# Interface substitutions in a nanobody designed against an anti-sigma factor antagonist

The nanobody covered a largely helical surface on an anti-sigma factor antagonist from Negativicutes, where hydrophobic side chains lay among polar and charged ones, next to a loop. All statements about binding rest on computed structures, and neither the structures nor the outcomes were measured.

Target sequence, possibly a single domain of the protein: MHYGDKKEKNGSALTLTLIGKLSVLEAKELSKVVDEELSDVNDLTLDLKELTYVSSAGLRVLLTAQNIMDDAGGTMKLLNVSPFIMDVLKLTGFNKFMNIEN

Starting nanobody sequence: EVQLLESGGGEVQPGGSLRLSCAASGFTFSDYIMSWYRQAPGKQREWVSVIFDDGSTQYAESVKGRFTISRDNAKNTLYLQMSSLRAEDTAVYYCAKIDLDEIGPDGKAVVYWGQGTLVTVKP

Folding the sequences together gives this model.
């Protein structure tokens, strides 16, 4: 169960829209999607326009998703990252290895 | 009070190795993301490596394969094992606790920094 999140799949392109907070419970739900639904995905997009907070558990799931996509030879990108979320990504070094498009 | 005390810096020849330690106190160490940063003379502080509470890690590209971050939760200590050191690794190395649940007066996540330990790799 997710907190307002949305999935849109078009062929091998998957877009996940994350809304609100990516806290422990939301991270667990996203982890299931990442673990179970990326096998036929070439292009993963996370739309973060409505994301206001990310926990350490949430960051771990984003790292896992990036690693899965890298291992599969696909791509992953983050869209519409707010200044606050961007600061968190920079503090943890995520901006150095993730593709961020605003 | 959060305290981070780095040690293990020193002078080393190119190709050498050092192990940095960061003794942590004042918080439940095992619950938090810990990171190493470094600042070379005249440069901005740059991210080196991160270790999550579950032990997962990531590294800056410039150190991948040469540096290893680790933690000992029983000793409340963060480590950075550095090998194959190069002159460009010369910097003050900082231990950092990143608190994603705490927002500072500037509206940003709070980072607690140690005092730093100097690593000098001779040219």
């Amino acid at each position: 169960m997710h907190y307002g999140d949305k999935k849109e799949k078009n062929g091998s392109a998957l877009t996940l829209t994350l809304i609100g907070k990516l806290s422990v419970l939301e991270a667990k739900e996203l982890s299931k999607v990442v673990d179970e639904e990326l096998s036929d995905v070439n292009d993963l997009t996370l739309d973060l326009k409505e994301l206001t907070y990310v926990s350490s558990a949430g960051l771990r799931v984003l790292l896992t998703a990036q690693n899965i996509m890298d291992d599969a030879g696909g791509t992953m990108k983050l869209l519409n990252v707010s200044p606050f979320i961007m600061d968190v990504l920079k503090l943890t070094g995520f901006n150095k290895f993730m593709n961020i498009e605003n | 009070e959060v305290q981070l005390l780095e040690s293990g810096g020193g002078e080393v020849q190119p190709g050498g190795s050092l192990r940095l330690s960061c003794a942590a106190s004042g918080f439940t160490f095992s619950d938090y993301i810990m990171s190493w940063y470094r600042q070379a003379p005249g440069k901005q502080r740059e991210w080196v490596s991160v270790i999550f509470d579950d032990g997962s890690t990531q590294y800056a590209e410039s150190v991948k394969g040469r540096f290893t971050i680790s933690r000992d939760n029983a000793k409340n200590t963060l480590y950075l094992q550095m090998s194959s050191l190069r002159a460009e690794d010369t910097a003050v190395y900082y231990c950092a606790k990143i608190d994603l649940d705490e927002i500072g007066p500037d509206g940003k996540a709070v980072v607690y920094w140690g005092q730093g330990t100097l690593v000098t790799v001779k040219p």

Residues were numbered sequentially along each chain, without an antibody scheme. In the starting model, the nanobody met the target mainly through CDR2 and CDR3, supported by I33 in CDR1 and the framework residues Y37 and W47. Each candidate was made from, and compared with, the best design up to that point, called the template.

## 1. I to N at position 98

Changing I to N at position 98 in CDR3 was predicted to weaken binding, and the template was kept. The isoleucine had rested on target L91 and T92, whereas the candidate could not be placed reliably on the target. A polar amide was probably a poor replacement for a hydrocarbon side chain on this patch.

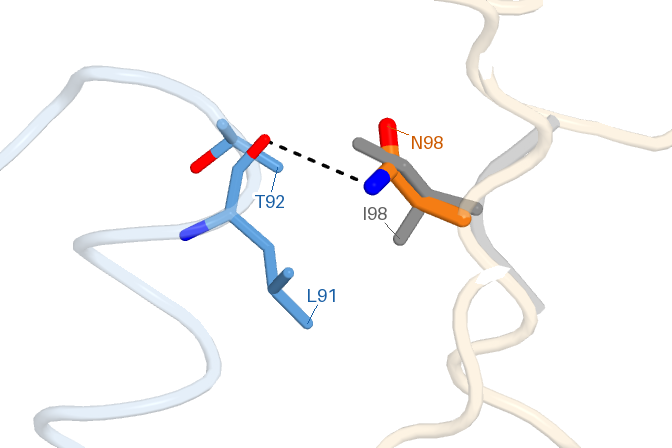
I to N at position 98, with the old side chain in gray, the new one in orange and target L91 and T92 in blue. Each close-up shows one of several predicted models, with close polar atoms joined by dashes; the description keeps to bonds found in a majority of the models.

## 2. Q to D at position 58 and L to I at position 100

Together, Q to D at position 58 in CDR2 and L to I at position 100 in CDR3 gave a poorer predicted binder, and neither was retained. Q58 had lain against target L63 and F97, and L100 against target S55, S56 and V88. No dependable pose emerged. A charge near hydrophobic residues or the altered branching at position 100 could have been responsible, but the effects could not be separated.

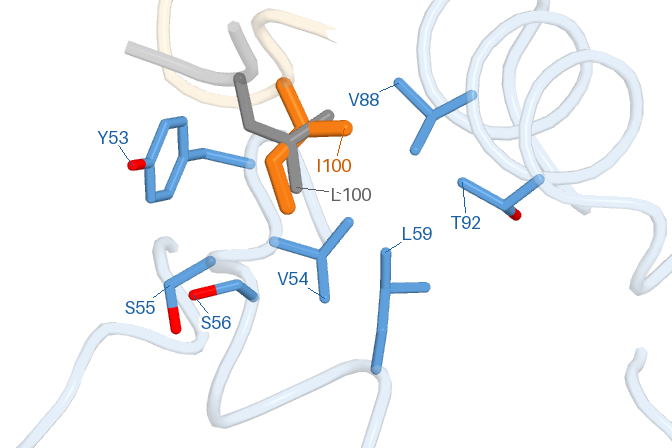
L to I at position 100, shown with target Y53, V54, S55, S56, L59, V88 and T92.

## 3. F to V at position 52 and I to L at position 98

The candidate with F to V at position 52 and I to L at position 98 was comparable by the score, so the template stood. In CDR2, V52 kept target R60 and reached L63, giving up L59 and F94, while L98 in CDR3 kept target T92 but left L91. Nanobody L100 gained target L59, but the salt bridge from nanobody D54 to target R60 was among the losses. An aromatic ring at position 52 thus appeared dispensable, at least in this pairing.

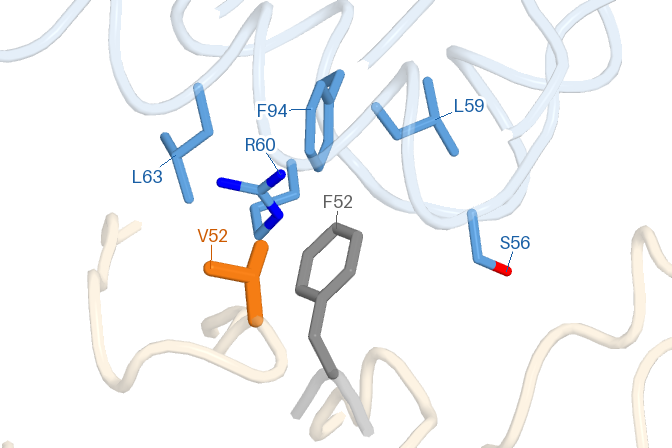
F to V at position 52 beside target S56, L59, R60, L63 and F94.

## 4. V to Y at position 111

With V to Y at position 111, the nanobody was predicted to bind worse, and the substitution was dropped. This CDR3 valine had contacted target L91. The new complex was too uncertain to interpret, although the much larger ring may have lacked room there.

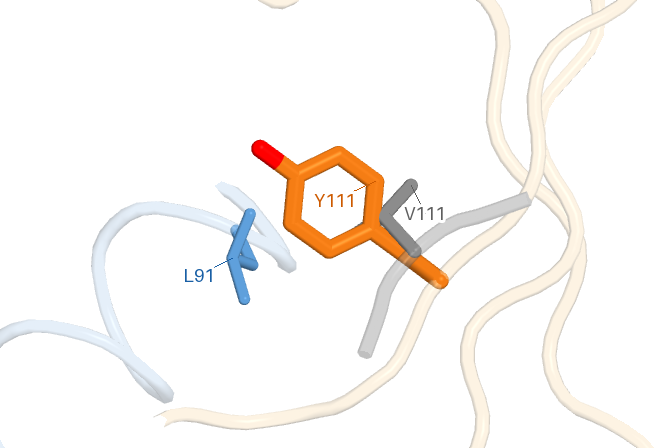
V to Y at position 111 next to target L91.

## 5. V to T at position 50

V to T at position 50 in CDR2 left predicted binding essentially unchanged and was not adopted. Valine had only grazed target T92, whereas threonine sat against it and hydrogen bonded to its backbone. Other contacts came and went, with nanobody I98 losing target T92 and nanobody D101 losing its hydrogen bond to target Y53. The gains and losses may have cancelled.

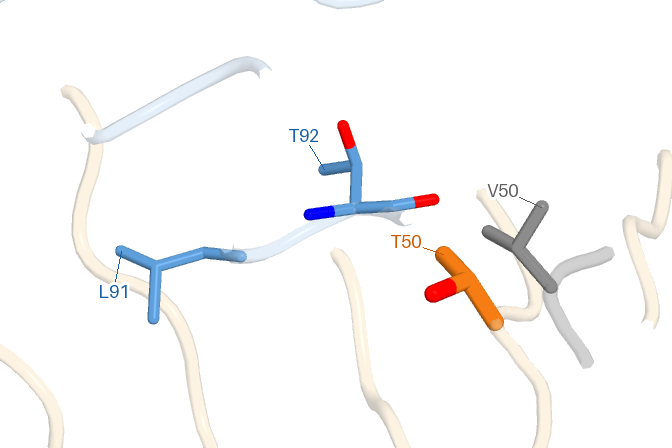
V to T at position 50, with target L91 and T92.

## 6. L to Q at position 100

The substitution of L to Q at position 100 was inferior by the score and was discarded. Leucine had fitted against target S55, S56 and V88, but with glutamine the model settled on no trustworthy arrangement. Despite the two serines, this site seemed to prefer a nonpolar side chain, perhaps because a buried amide gives up water without necessarily finding new hydrogen bond partners.

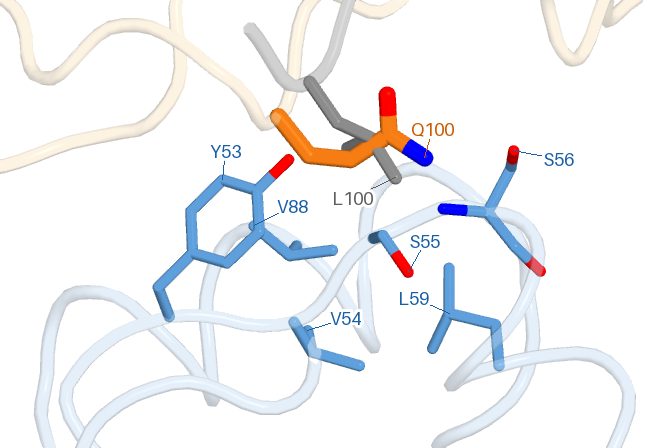
L to Q at position 100 among target Y53, V54, S55, S56, L59 and V88.

## 7. V to L at position 50

A candidate carrying V to L at position 50 was predicted to bind about as well as the template, which remained in place. The longer side chain turned a marginal touch on target T92 into a full contact. Nanobody L100 also reached target L59, while nanobody I98 lost target L91. As with threonine, closer contact with T92 from this position brought no evident net benefit.

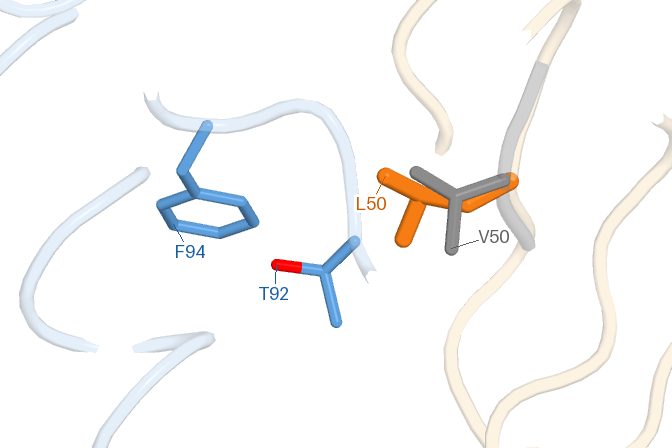
V to L at position 50 near target T92 and F94.

## 8. L to D at position 100

Changing L to D at position 100 produced a poorer predicted binder, so leucine stayed. The contacts with target S55, S56 and V88 could no longer be assessed, because the binding orientation was uncertain. Burying a carboxylate is generally costly, and the result agreed with the glutamine candidate in suggesting that this position needed a hydrophobic residue.

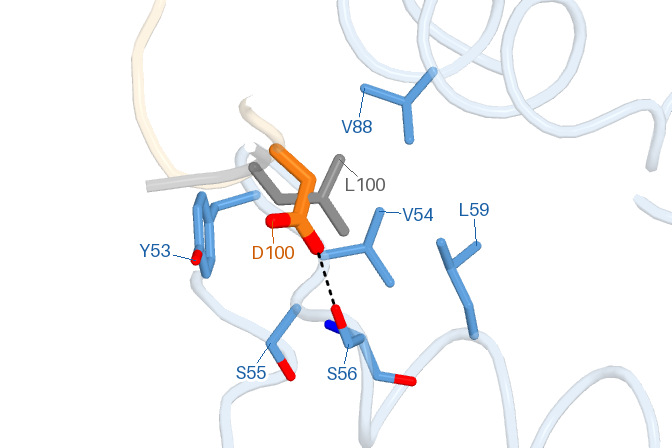
L to D at position 100, with target Y53, V54, S55, S56, L59 and V88.

## 9. E to R at position 102

E to R at position 102 made no appreciable difference to predicted binding and was not carried forward. Neither side chain held a consistent contact with the target from this CDR3 position. Elsewhere, the backbone of nanobody A109 gained a hydrogen bond to target D87, and nanobody D53 lost its salt bridge with target R60. The charge reversal was probably tolerated because the residue lay outside the interface.

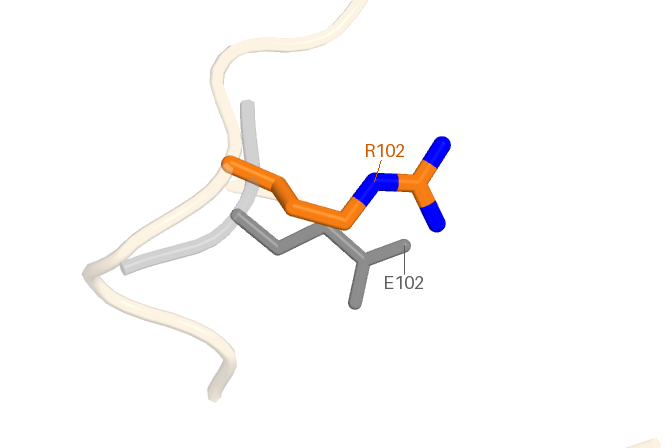
E to R at position 102, with no target residue near enough to be drawn.

## 10. L to V at position 100

L to V at position 100 was predicted to strengthen binding, and this candidate became the template. Valine preserved the contacts with target S55, S56 and V88 and added L59, while the adjacent nanobody D101 gained a hydrogen bond to target S56.

A shorter side chain may have let the loop settle closer while retaining the hydrophobic character that glutamine and aspartate lacked. Isoleucine, branched like valine but larger, had been tried only alongside another substitution, so the importance of branching remained unresolved.

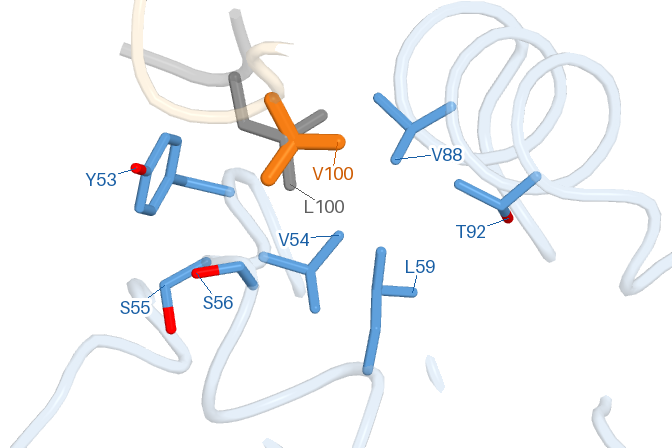
L to V at position 100 beside target Y53, V54, S55, S56, L59, V88 and T92.

## 11. F to N at position 52

With F to N at position 52, the candidate was far superior by the score and replaced the template, carrying V100 with it. Phenylalanine had covered target L59, R60, L63 and F94. Asparagine stayed against R60 and L63 and formed hydrogen bonds to the backbone of R60 and to target T64.

The surrounding interface also rearranged. In CDR1, the backbone of D31 bonded to target R60, and nanobody I33 moved from target S56 onto L59 and R60. Framework Y37 lost a hydrogen bond to the backbone of target K90, and framework W47 left target T92. The small amide plausibly allowed a closer fit to this helix while supplying polar bonds that neither phenylalanine nor valine could make.

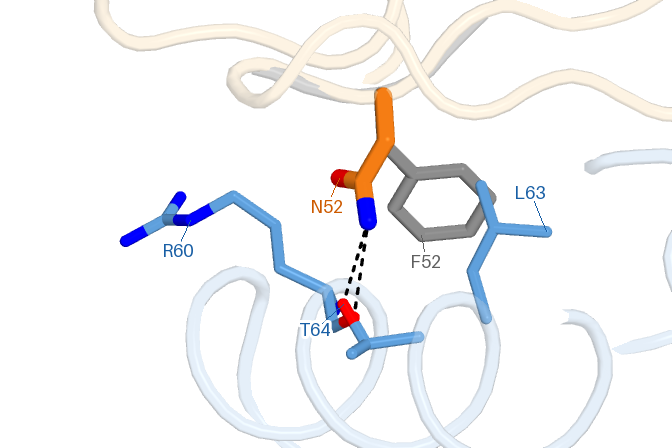
F to N at position 52 with target R60, L63 and T64, the old nanobody overlaid on the new pose.

## 12. T to Y at position 57

The candidate with T to Y at position 57 in CDR2 was a similar predicted binder, and threonine was kept. A faint contact with target N67 became a hydrogen bond, but one made by the nanobody backbone rather than the new ring. Nanobody S56 gained target L63, while nanobody N52 altered its bonding to target R60 and lost L63 and T64. Contacts appeared to have been redistributed without overall gain.

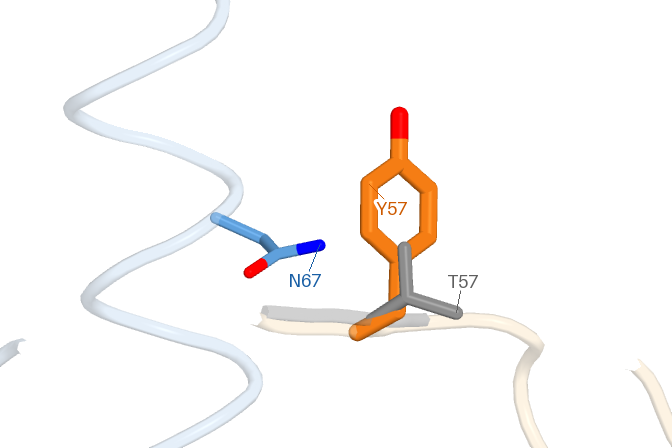
T to Y at position 57 next to target N67.

## 13. D to Q at position 54

After the change of D to Q at position 54, the nanobody was predicted to bind worse, leaving the template as it was. This CDR2 aspartate had hydrogen bonded to target T64, which glutamine scarcely reached. Nanobody S56 also lost a hydrogen bond to target N67, though it gained contact with target L63. The shorter carboxylate probably suited the geometry at T64 better than a long, neutral amide.

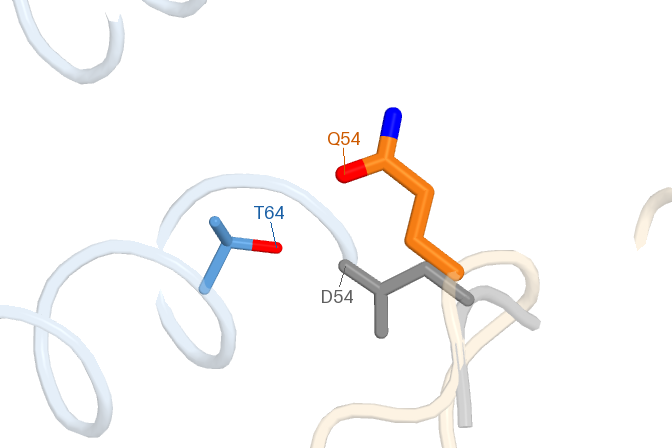
D to Q at position 54 beside target T64.

## 14. D to S at position 99

D to S at position 99 in CDR3 was predicted to weaken binding and was set aside. Aspartate had formed a hydrogen bond with target S56, whereas serine only brushed that residue. Serine can also hydrogen bond, but it may have been too short to span the gap.

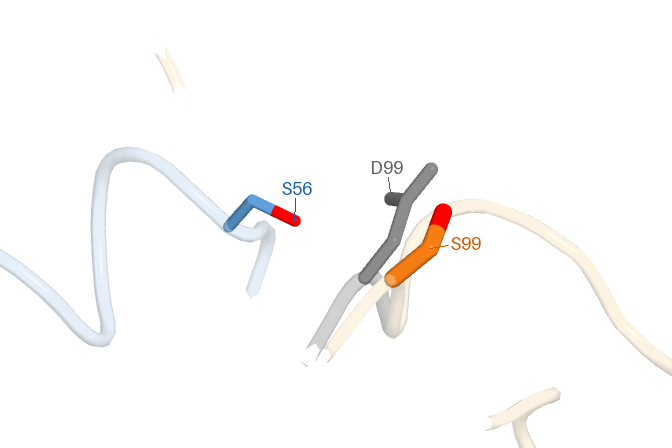
D to S at position 99, shown with target S56.

## 15. Q to R at position 58

Q to R at position 58 yielded a far poorer predicted binder, and the template was retained. Glutamine had rested on target L63 and F97 while hydrogen bonding to N67 and D70. Arginine kept N67 and F97 and made a salt bridge with D70, but left L63.

Nanobody V50 likewise lost target L63, and both nanobody N52 and D54 lost their hydrogen bonds to target T64. The longer side chain may have displaced CDR2, at a cost that the new salt bridge did not repay.

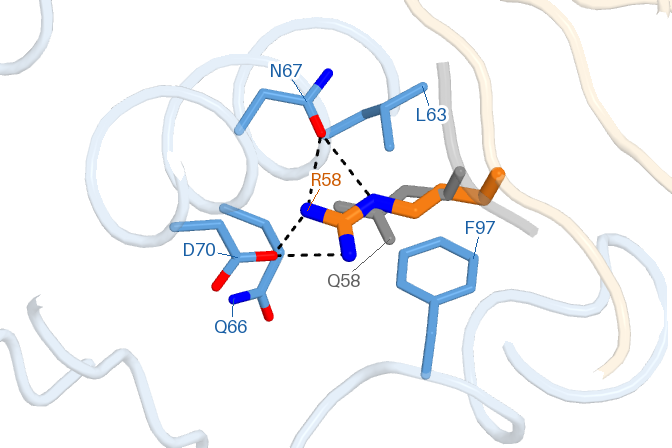
Q to R at position 58 among target L63, Q66, N67, D70 and F97.

## 16. Y to T at position 32 and V to Q at position 111

Combining Y to T at position 32 with V to Q at position 111 gave a better predicted binder, and both substitutions were kept. Position 32 in CDR1 had no persistent target contact before or after, and Q111 lay against target L91 as valine had. The contacts therefore did not explain the gain, and neither substitution could be credited alone.

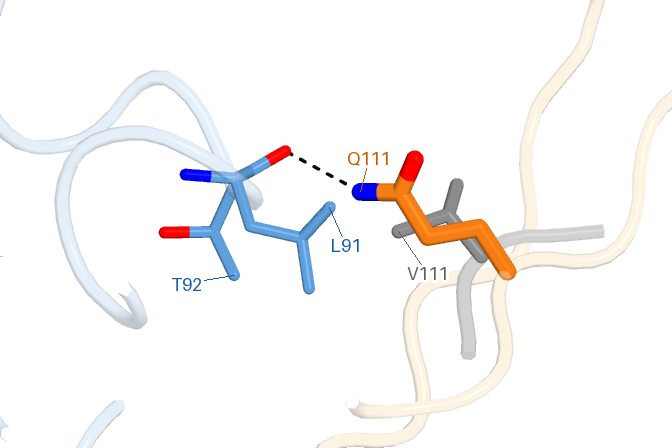
V to Q at position 111 near target L91 and T92.

## Final design and preferences of the target

Candidate 16 was the best design overall. It differed from the start by T32, N52, V100 and Q111, had a confidently modelled interface and was predicted to bind far better than the starting nanobody.

Final nanobody sequence: EVQLLESGGGEVQPGGSLRLSCAASGFTFSDTIMSWYRQAPGKQREWVSVINDDGSTQYAESVKGRFTISRDNAKNTLYLQMSSLRAEDTAVYYCAKIDVDEIGPDGKAVQYWGQGTLVTVKP

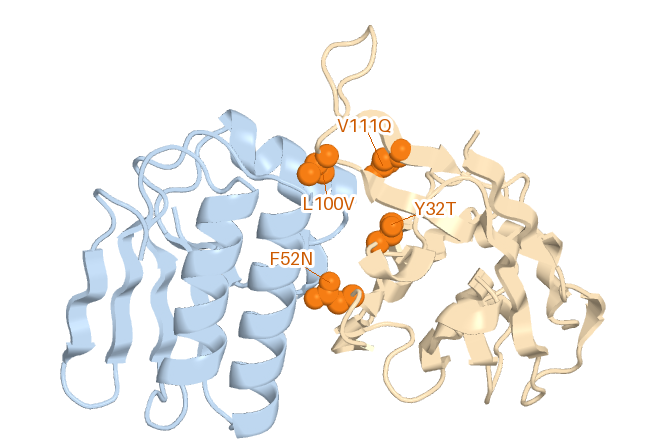
The final complex, with the target in pale blue, the nanobody in pale orange and the side chains that differ from the start as orange spheres.

Along the target helix running from R60 to D70, the predictions favored polar CDR2 side chains of matching length. Asparagine at nanobody position 52, which gave the largest predicted gain, bonded to target R60 and T64. Aspartates at 53 and 54 engaged R60 and T64 respectively, and glutamine at 58 reached target N67, D70 and F97. On the neighboring, more hydrophobic patch, the predictions favored aliphatic CDR3 residues, with valine at 100 against target L59 and V88 and isoleucine at 98 against target T92. Aspartate was preferred to serine between them, at position 99.

The predictions disfavored asparagine at 98, glutamine or aspartate at 100, glutamine at 54 and a bulky tyrosine at 111, while the substitutions tried at 50, 57 and 102 offered little. They weighed most heavily against arginine at 58, where an added salt bridge came with the loss of other CDR2 contacts along the helix.